A binder for this site has to suit a mixed surface, where nonpolar side chains lie among charged residues and exposed backbone. Oily groups benefit from burial, while polar groups need partners to replace the water they give up. The target is an ASCH domain-containing protein from Leeia, and the binder is a 67-residue minibinder.

Target sequence: MSLISRLFKRTPPDFAVGQVWTYRHRAGEPGSTLQICQIDQDARLGRIFHIGVQRVRIPTPGGGLCENMPHLPVSLETLQQSVTAWQRDAPVPDDYREGYQIWRDAFDRGEAGIFTIPVADILDVTARMAEQGQPA

Starting binder: GKASGFQNVTFKINGEPIWVLVDKSKSLEEIREDIERMLKKLMEKLSPEEREKVERQIDRFLERLQQ

Structure prediction before any mutation:
Amino acid sequence: MSLISRLFKRTPPDFAVGQVWTYRHRAGEPGSTLQICQIDQDARLGRIFHIGVQRVRIPTPGGGLCENMPHLPVSLETLQQSVTAWQRDAPVPDDYREGYQIWRDAFDRGEAGIFTIPVADILDVTARMAEQGQPA
Amino acid sequence: GKASGFQNVTFKINGEPIWVLVDKSKSLEEIREDIERMLKKLMEKLSPEEREKVERQIDRFLERLQQ
């Protein structure tokens, strides 16, 4: 079966800017979705997907609660292991851009990377680190 | 309340990623204190040289927030 024949027989995930997807979310985050805000091409890492994640619940130091994570830089593997269903295309909000630029500056210095594990696992580690940051 | 101002920030130690969630609505002093508390256990396992590398990355992140 040729590559062309396989493309006609199925619709593989073809990620594009603006797409909103459900994903294998953490148990306490029903209705959580991710949106693809930007896609970069990197010579070493391939495609880098800059996503926002909505309807999360990450307690923060000092008693705050993060309900929206505007920017995560993730790999194709992260998306393929995380997403469950396309929901809709939507305009990309501006709120990811500041985080993107902070990440871009560090990445260009070799001081940042991209995530390659499932989104839920990224959020689990994030929440554990935030718990360690609670004041005594 | 508004959920603005959160940033997942990655750092690298010996090629290994570390990340924390930062509330950018806080003062730079509060942000540094939060980062230091979140990383305390990890930093205790690092050599002095490794700790210095992480501290430089934190400094650069905070400088970027001022811009």
């Amino acid at each position: 079966m040729s590559l062309i024949s396989r493309l006609f027989k199925r619709t593989p995930p073809d990620f594009a800017v603006g797409q909103v997807w459900t994903y294998r979310h953490r148990a306490g985050e029903p209705g959580s979705t991710l949106q693809i805000c930007q896609i970069d091409q990197d010579a070493r890492l391939g495609r880098i997907f800059h996503i926002g994640v909505q309807r999360v619940r990450i307690p923060t130091p000092g008693g705050g609660l993060c309900e929206n994570m505007p920017h995560l830089p993730v790999s194709l593997e992260t998306l393929q292991q995380s997403v469950t269903a396309w929901q809709r295309d939507a305009p990309v909000p501006d709120d990811y851009r500041e985080g993107y630029q902070i990440w871009r500056d560090a990445f260009d210095r070799g001081e940042a990377g991209i995530f390659t594990i499932p989104v839920a696992d990224i959020l689990d580690v994030t929440a554990r680190m935030a718990e360690q940051g609670q004041p005594a | 309340g508004k959920a603005s101002g959160f940033q997942n920030v990655t750092f690298k130690i010996n090629g290994e990623p570390i990340w924390v969630l930062v509330d950018k609505s806080k003062s730079l002093e509060e942000i540094r204190e939060d980062i230091e508390r979140m990383l305390k256990k990890l930093m205790e396992k690092l050599s002095p040289e490794e700790r210095e590398k992480v501290e430089r990355q934190i400094d650069r992140f905070l400088e970027r927030l001022q811009q």

Every structure and binding effect described here is a computed prediction, not a measurement. Each candidate adds mutations to the current lead, which at first is the starting binder. Mutations always refer to the binder.

## Candidate 1: F6L and R60K

Binder F6, on strand 1, rests against target T60, L65 and C66. Binder R60, on helix 2, lies against target R109 and forms a salt bridge with target E111. True or false: these mutations cost the binder some predicted binding.

Prediction: True, binding is lost, and the lead stands. The leucine misses target L65, and the lysine keeps the salt bridge but loses arginine's packing. Reduced coverage at either position could be responsible.

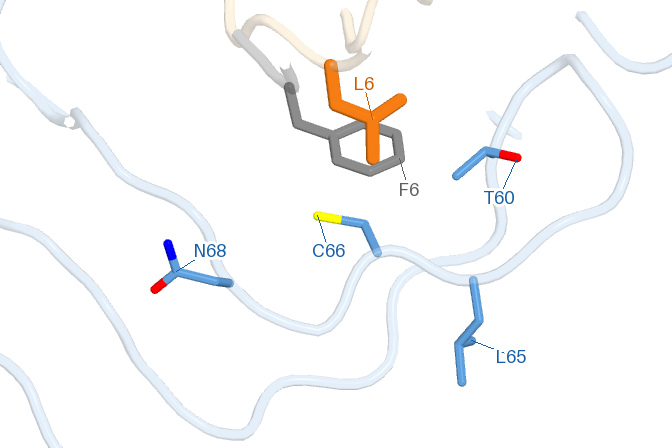
F6L near target T60, L65 and C66, with the old side chain gray, the new one orange and target residues blue. Only one of the repeated predictions is pictured each time, with dashes for its possible hydrogen bonds; a bond that most other predictions lack is treated as absent in the text.

## Candidate 2: Q57Y and R64T

On helix 2, binder Q57 touches target E111, while binder R64 lies along target Q101 and I102 and pairs with D105. Is this candidate's predicted binding stronger or weaker?

Prediction: Weaker, so neither mutation is kept. The tyrosine adds contact with target A106, but the short threonine reaches only I102. The missing salt bridge may outweigh the added packing.

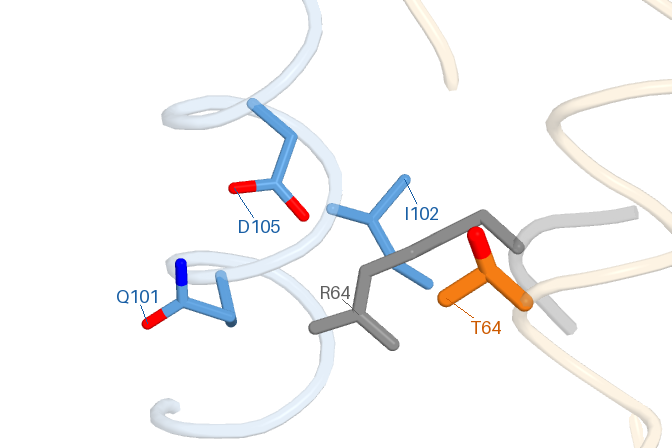
R64T beside target Q101, I102 and D105.

## Candidate 3: N8Q and K12E

On strand 1, binder N8 sits against target M69 and L72 and hydrogen-bonds to T126. Binder K12 touches target E111. Which direction does predicted binding move?

Prediction: Downward, leaving the lead unchanged. The glutamine only grazes target H71 and L72 and lacks the hydrogen bond. The glutamate touches target A112 and makes a backbone hydrogen bond with E111, but placing one acid near another may be unfavorable.

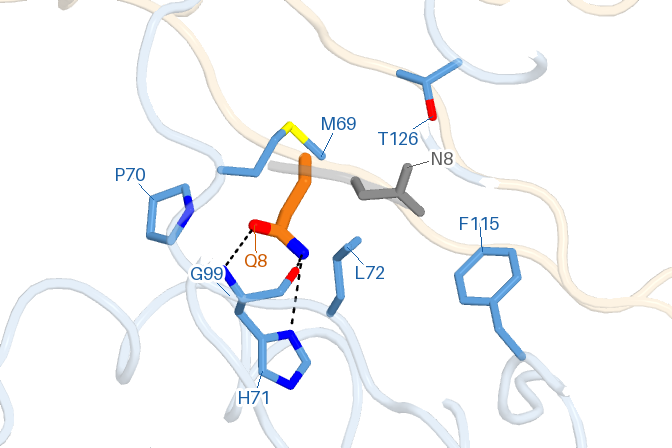
N8Q among target M69, H71, L72 and T126.

## Candidate 4: N8L and K41P

Binder N8 places an amide against target M69, L72 and T126, and binder K41, on helix 1, brushes target Q132. Do these mutations leave predicted affinity intact?

Prediction: Affinity actually increases, and both mutations enter the current lead. The leucine gives up the hydrogen bond but nestles against target M69, L72 and F115, while the proline settles against Q132. A nonpolar side chain plausibly suits this oily patch better than an amide, although the proline may share the credit.

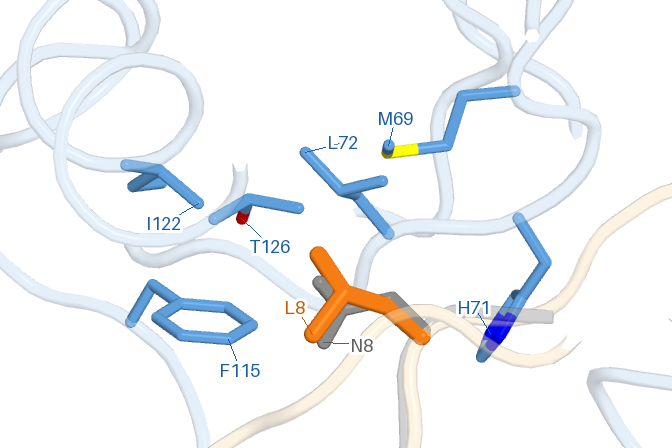
N8L among target M69, L72, F115 and T126.

## Candidate 5: L8F and V20S

Binder L8 contacts target M69, L72 and F115, and binder V20, on strand 2, meets target M129. Is the target predicted to be held more firmly than by the current lead?

Prediction: No, far less firmly, and the pair is dropped. The phenylalanine touches the same residues as leucine, while the serine leaves target M129 and scarcely reaches P61 and T126. Crowding by the ring, or the loss of a strand-favoring nonpolar valine, could explain it.

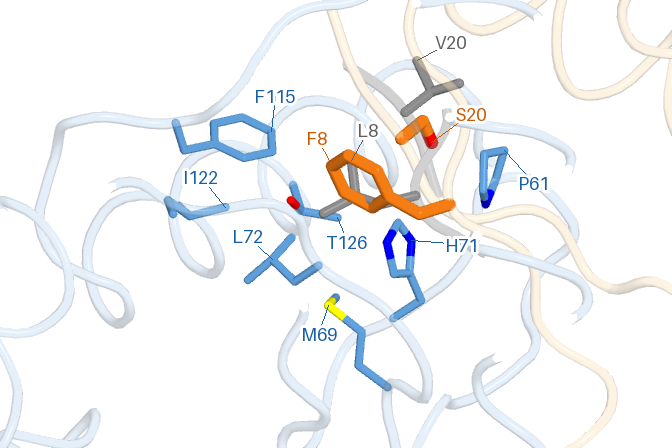
L8F and V20S with target P61, M69, L72, F115 and T126.

## Candidate 6: L8V and T10N

Binder L8 occupies the target's M69, L72 and F115 patch, while binder T10, farther along strand 1, skims target E111 and F115. Does predicted recognition of the target improve?

Prediction: No, it is essentially unaffected, and the lead stays. The valine keeps leucine's partners, suggesting that a smaller aliphatic group suffices. The asparagine touches target A112 and hydrogen-bonds to the G113 backbone without a net benefit for the pair.

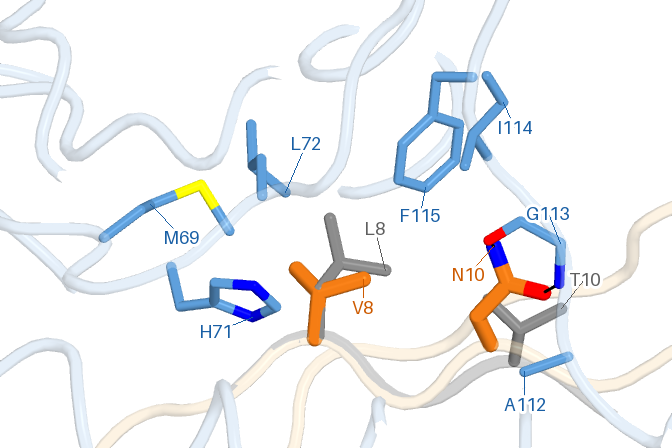
L8V and T10N with target M69, L72, A112, G113 and F115.

## Candidate 7: M38K and P41M

On helix 1, binder M38 lies against target M129 and G133, with a backbone hydrogen bond to Q132. Binder P41 also touches target Q132. True or false: these mutations reduce predicted binding.

Prediction: True, by a large margin, so neither is kept. Both new side chains make only glancing contact with this target helix. Lysine's charge may be poorly accommodated beside target M129, and removing the proline may reshape the binder's own helix.

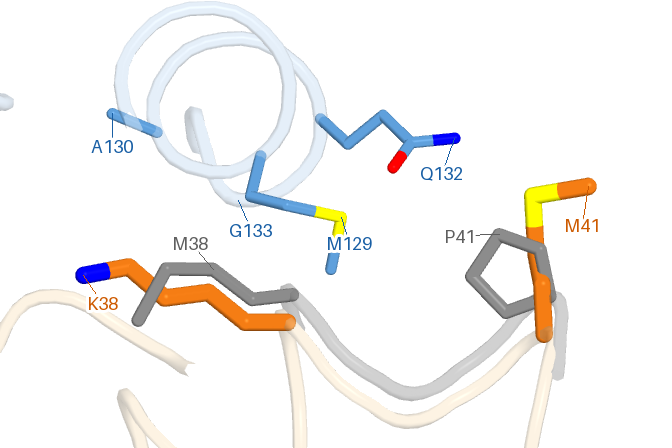
M38K and P41M opposite target M129, A130, Q132 and G133.

## Candidate 8: L8V and L65R

Binder L8 sits on target M69, L72 and F115. Binder L65, near the end of helix 2, is only just in reach of target I102. Is predicted binding stronger or weaker?

Prediction: Neither; it is about equal, and the lead holds. The valine keeps target M69 and L72 but loses F115, and the arginine forms a salt bridge with target E98. Small gains and losses may cancel.

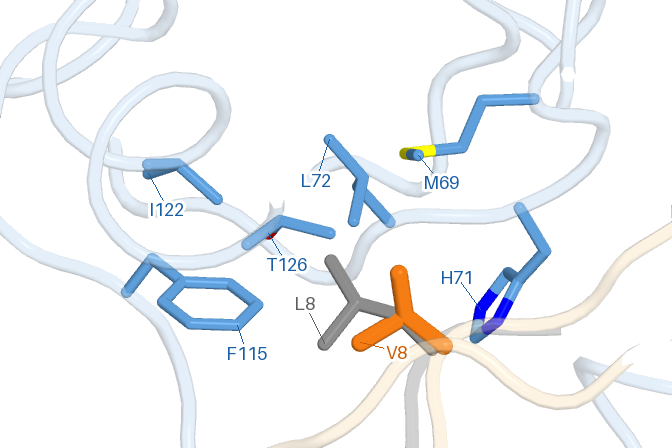
L8V near target M69, L72 and F115.

## Candidate 9: L21F and R37L

Binder L21, on strand 2, fits against target I58, C66 and T126. Binder R37, on helix 1, touches target G133 and P135 and hydrogen-bonds to the G133 backbone. Which way does predicted binding go?

Prediction: Sharply downward, and the pair is discarded. The phenylalanine reaches additional target residues, T60, M69 and A130, while the leucine retains only a nonpolar contact with G133. The ring may wedge the surfaces apart, or the lost arginine contacts may matter more.

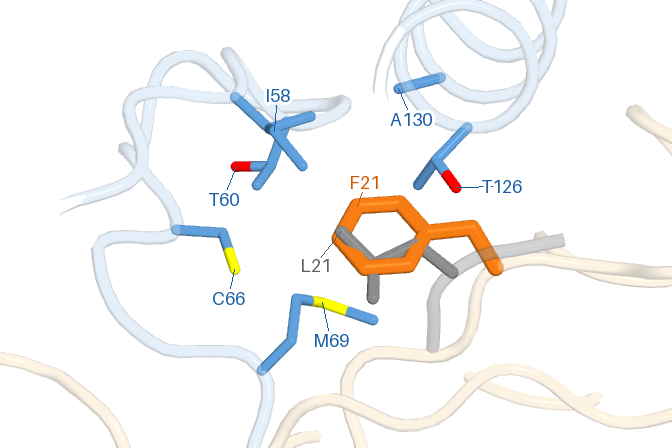
L21F among target I58, T60, C66, M69, T126 and A130.

## Candidate 10: W19Y and R60N

Binder W19, on strand 2, spans target F115, I117, I122, V125 and T126, hydrogen-bonding to T126 and the I122 backbone. Binder R60 touches target R109 and pairs with E111. Is predicted affinity left intact?

Prediction: No, it drops, and the lead is retained. The tyrosine covers only target F115 and V125, and the asparagine touches R109 without the salt bridge. Both side chains shrink, and either could account for the loss.

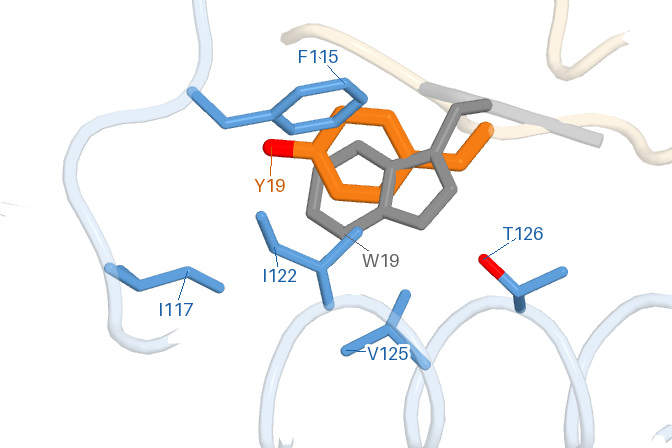
W19Y near target F115, I117, I122, V125 and T126.

## Candidate 11: T10A and P17E

Binder T10 makes faint contact with target E111 and F115, and binder P17, on strand 2, has no consistent target partner. Is the target predicted to be bound more firmly?

Prediction: Yes, more firmly, and both mutations join the current lead. Both new residues touch target A112, and position 17 gains a hydrogen bond to the G113 backbone. The pair probably fits this target loop more closely, though their contributions are not separated. Binder W19 also shifts toward target P73, away from I117 and I122.

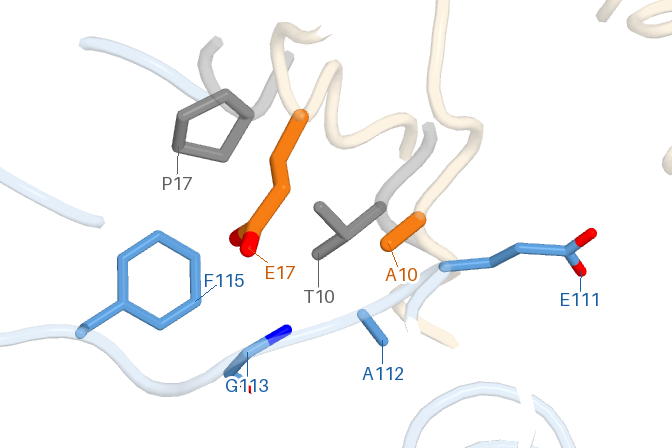
P17E and T10A beside target E111, A112, G113 and F115.

## Candidate 12: L21I and R60W

Binder L21 now contacts target I58, C66, M69 and T126, while binder R60 still meets target R109 and E111. Do these mutations improve predicted recognition?

Prediction: No, it stays about the same, as does the lead. The isoleucine keeps leucine's partners and adds target T60. The tryptophan lies against target D105 and R109, so its broad ring may compensate for the lost salt bridge.

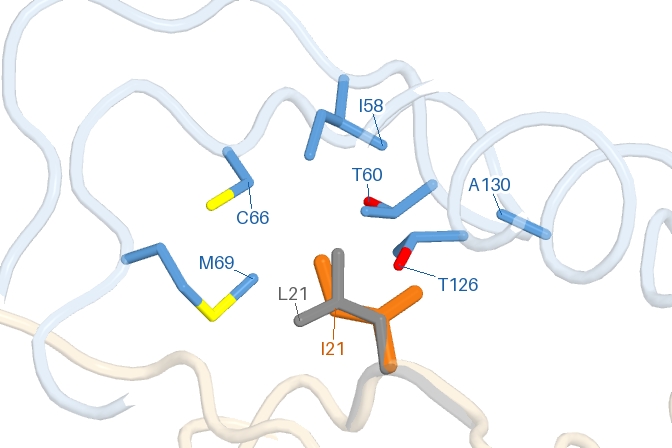
L21I among target I58, T60, C66, M69 and T126.

## Candidate 13: V20Y and D34Y

Binder V20 touches target M129, and binder D34, on helix 1, touches target P61. True or false: these mutations sacrifice some predicted binding.

Prediction: True, a great deal of it, and neither is kept. The modelled complex is too uncertain to assign new contacts. The bulky rings may not fit, but that is conjecture.

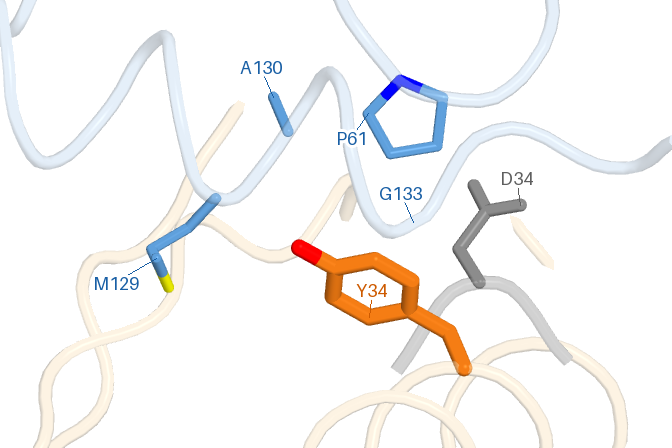
D34Y with target P61, M129, A130 and G133.

## Candidate 14: Q7L and W19Y

Binder Q7, on strand 1, touches target G99 and I102 and hydrogen-bonds to the G99 backbone. Binder W19 now rests on target P73 and F115. Stronger or weaker predicted binding?

Prediction: Neither; the two are about equal, and the lead remains. The leucine trades the hydrogen bond for packing against target E98 and I102. The tyrosine keeps target F115 and hydrogen-bonds to the G113 backbone, while binder E17 loses its bond there. This hints that R60N hurts candidate 10, though the leads and accompanying mutations differ.

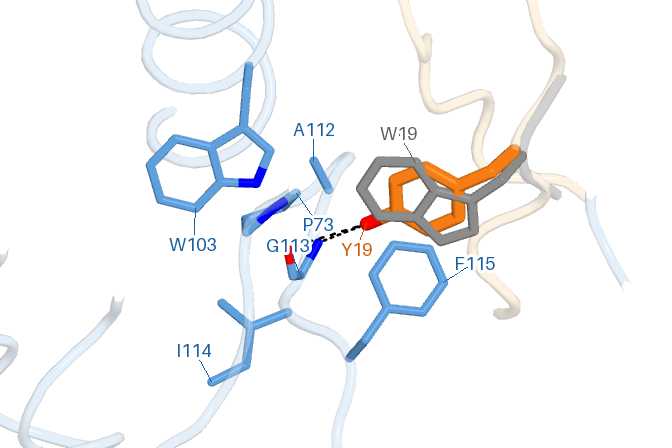
W19Y near target P73, G113 and F115.

## Candidate 15: M38Q and Q57R

Binder M38 contacts target P61, M129 and G133 and has a backbone hydrogen bond with Q132. Binder Q57 touches target E111. Which direction does predicted binding take?

Prediction: It stays flat, so the lead is unchanged. The glutamine lies against target P61, M129 and A130 and preserves the backbone bond, suggesting that a neutral chain of similar length can replace methionine. The arginine adds a salt bridge to target E111, with no overall gain.

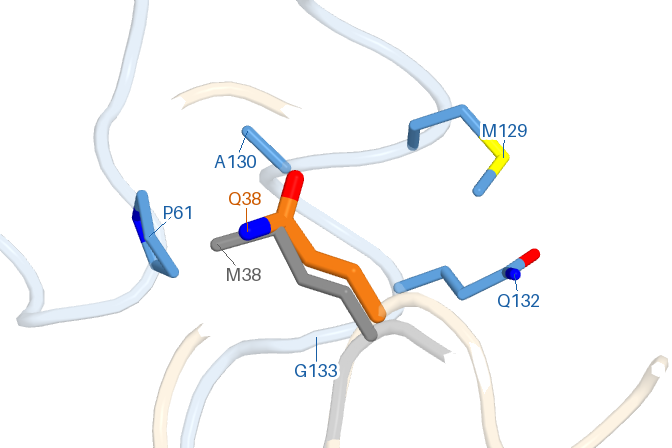
M38Q among target P61, M129, A130, Q132 and G133.

## Candidate 16: K12G and R60N

Binder K12 touches target E111 and hydrogen-bonds to the G110 backbone. Binder R60 contacts target R109 and pairs with E111. Does predicted affinity remain intact?

Prediction: No, it falls steeply, and the pair is dropped. The glycine hardly reaches target E111, and the asparagine has no stable partner. Losing both holds on this region probably loosens it, and glycine may also make the binder's strand more flexible.

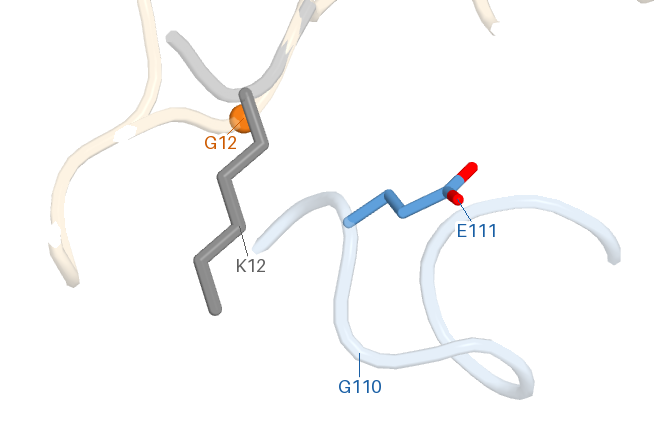
K12G beside target G110 and E111.

## The resulting binder

The best design overall is candidate 11, which carries N8L, T10A, P17E and K41P. Its predicted binding is far better than the starting binder's, and its interface is modelled with confidence.

Final binder: GKASGFQLVAFKINGEEIWVLVDKSKSLEEIREDIERMLKPLMEKLSPEEREKVERQIDRFLERLQQ

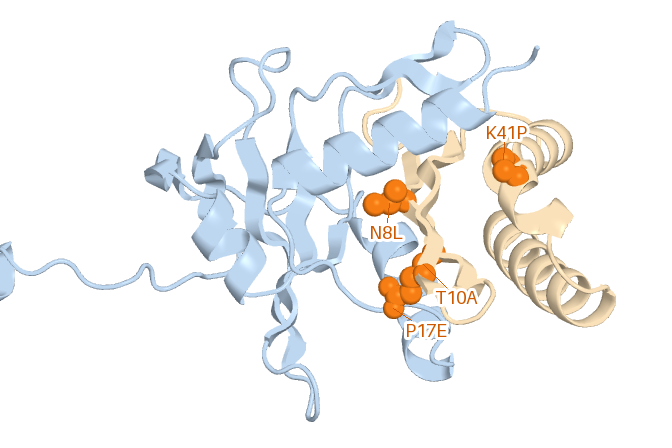
The whole final complex, with the target pale blue, the binder pale orange and side chains that differ from the start as orange spheres.

## What the predictions favor

Because mutations come in pairs, these preferences are inferences. The predictions favor a nonpolar center on the binder's strands: leucine or valine at 8 against target M69 and its neighbors, leucine or isoleucine at 21 against target I58 and C66, and tryptophan or tyrosine at 19 against target F115. Binder F6 and V20 are best retained, as is an uncharged methionine or glutamine at 38 beside target M129.

Around that center, they favor binder A10 and E17 at the target's A112–G113 loop, binder K12 beside target E111, and binder R37 and P41 near target G133 and Q132. Binder position 60 appears to suit a large side chain, arginine or tryptophan, against target R109, and binder R64 supplies a partner for target D105.

The changes to avoid are those found only in candidates predicted to bind less well, notably phenylalanine at binder positions 8 or 21, tyrosine at 20 or 34, lysine at 38, loss of the lysine at 12, and short side chains at 60 or 64. An extra contact or salt bridge does not by itself ensure better predicted binding.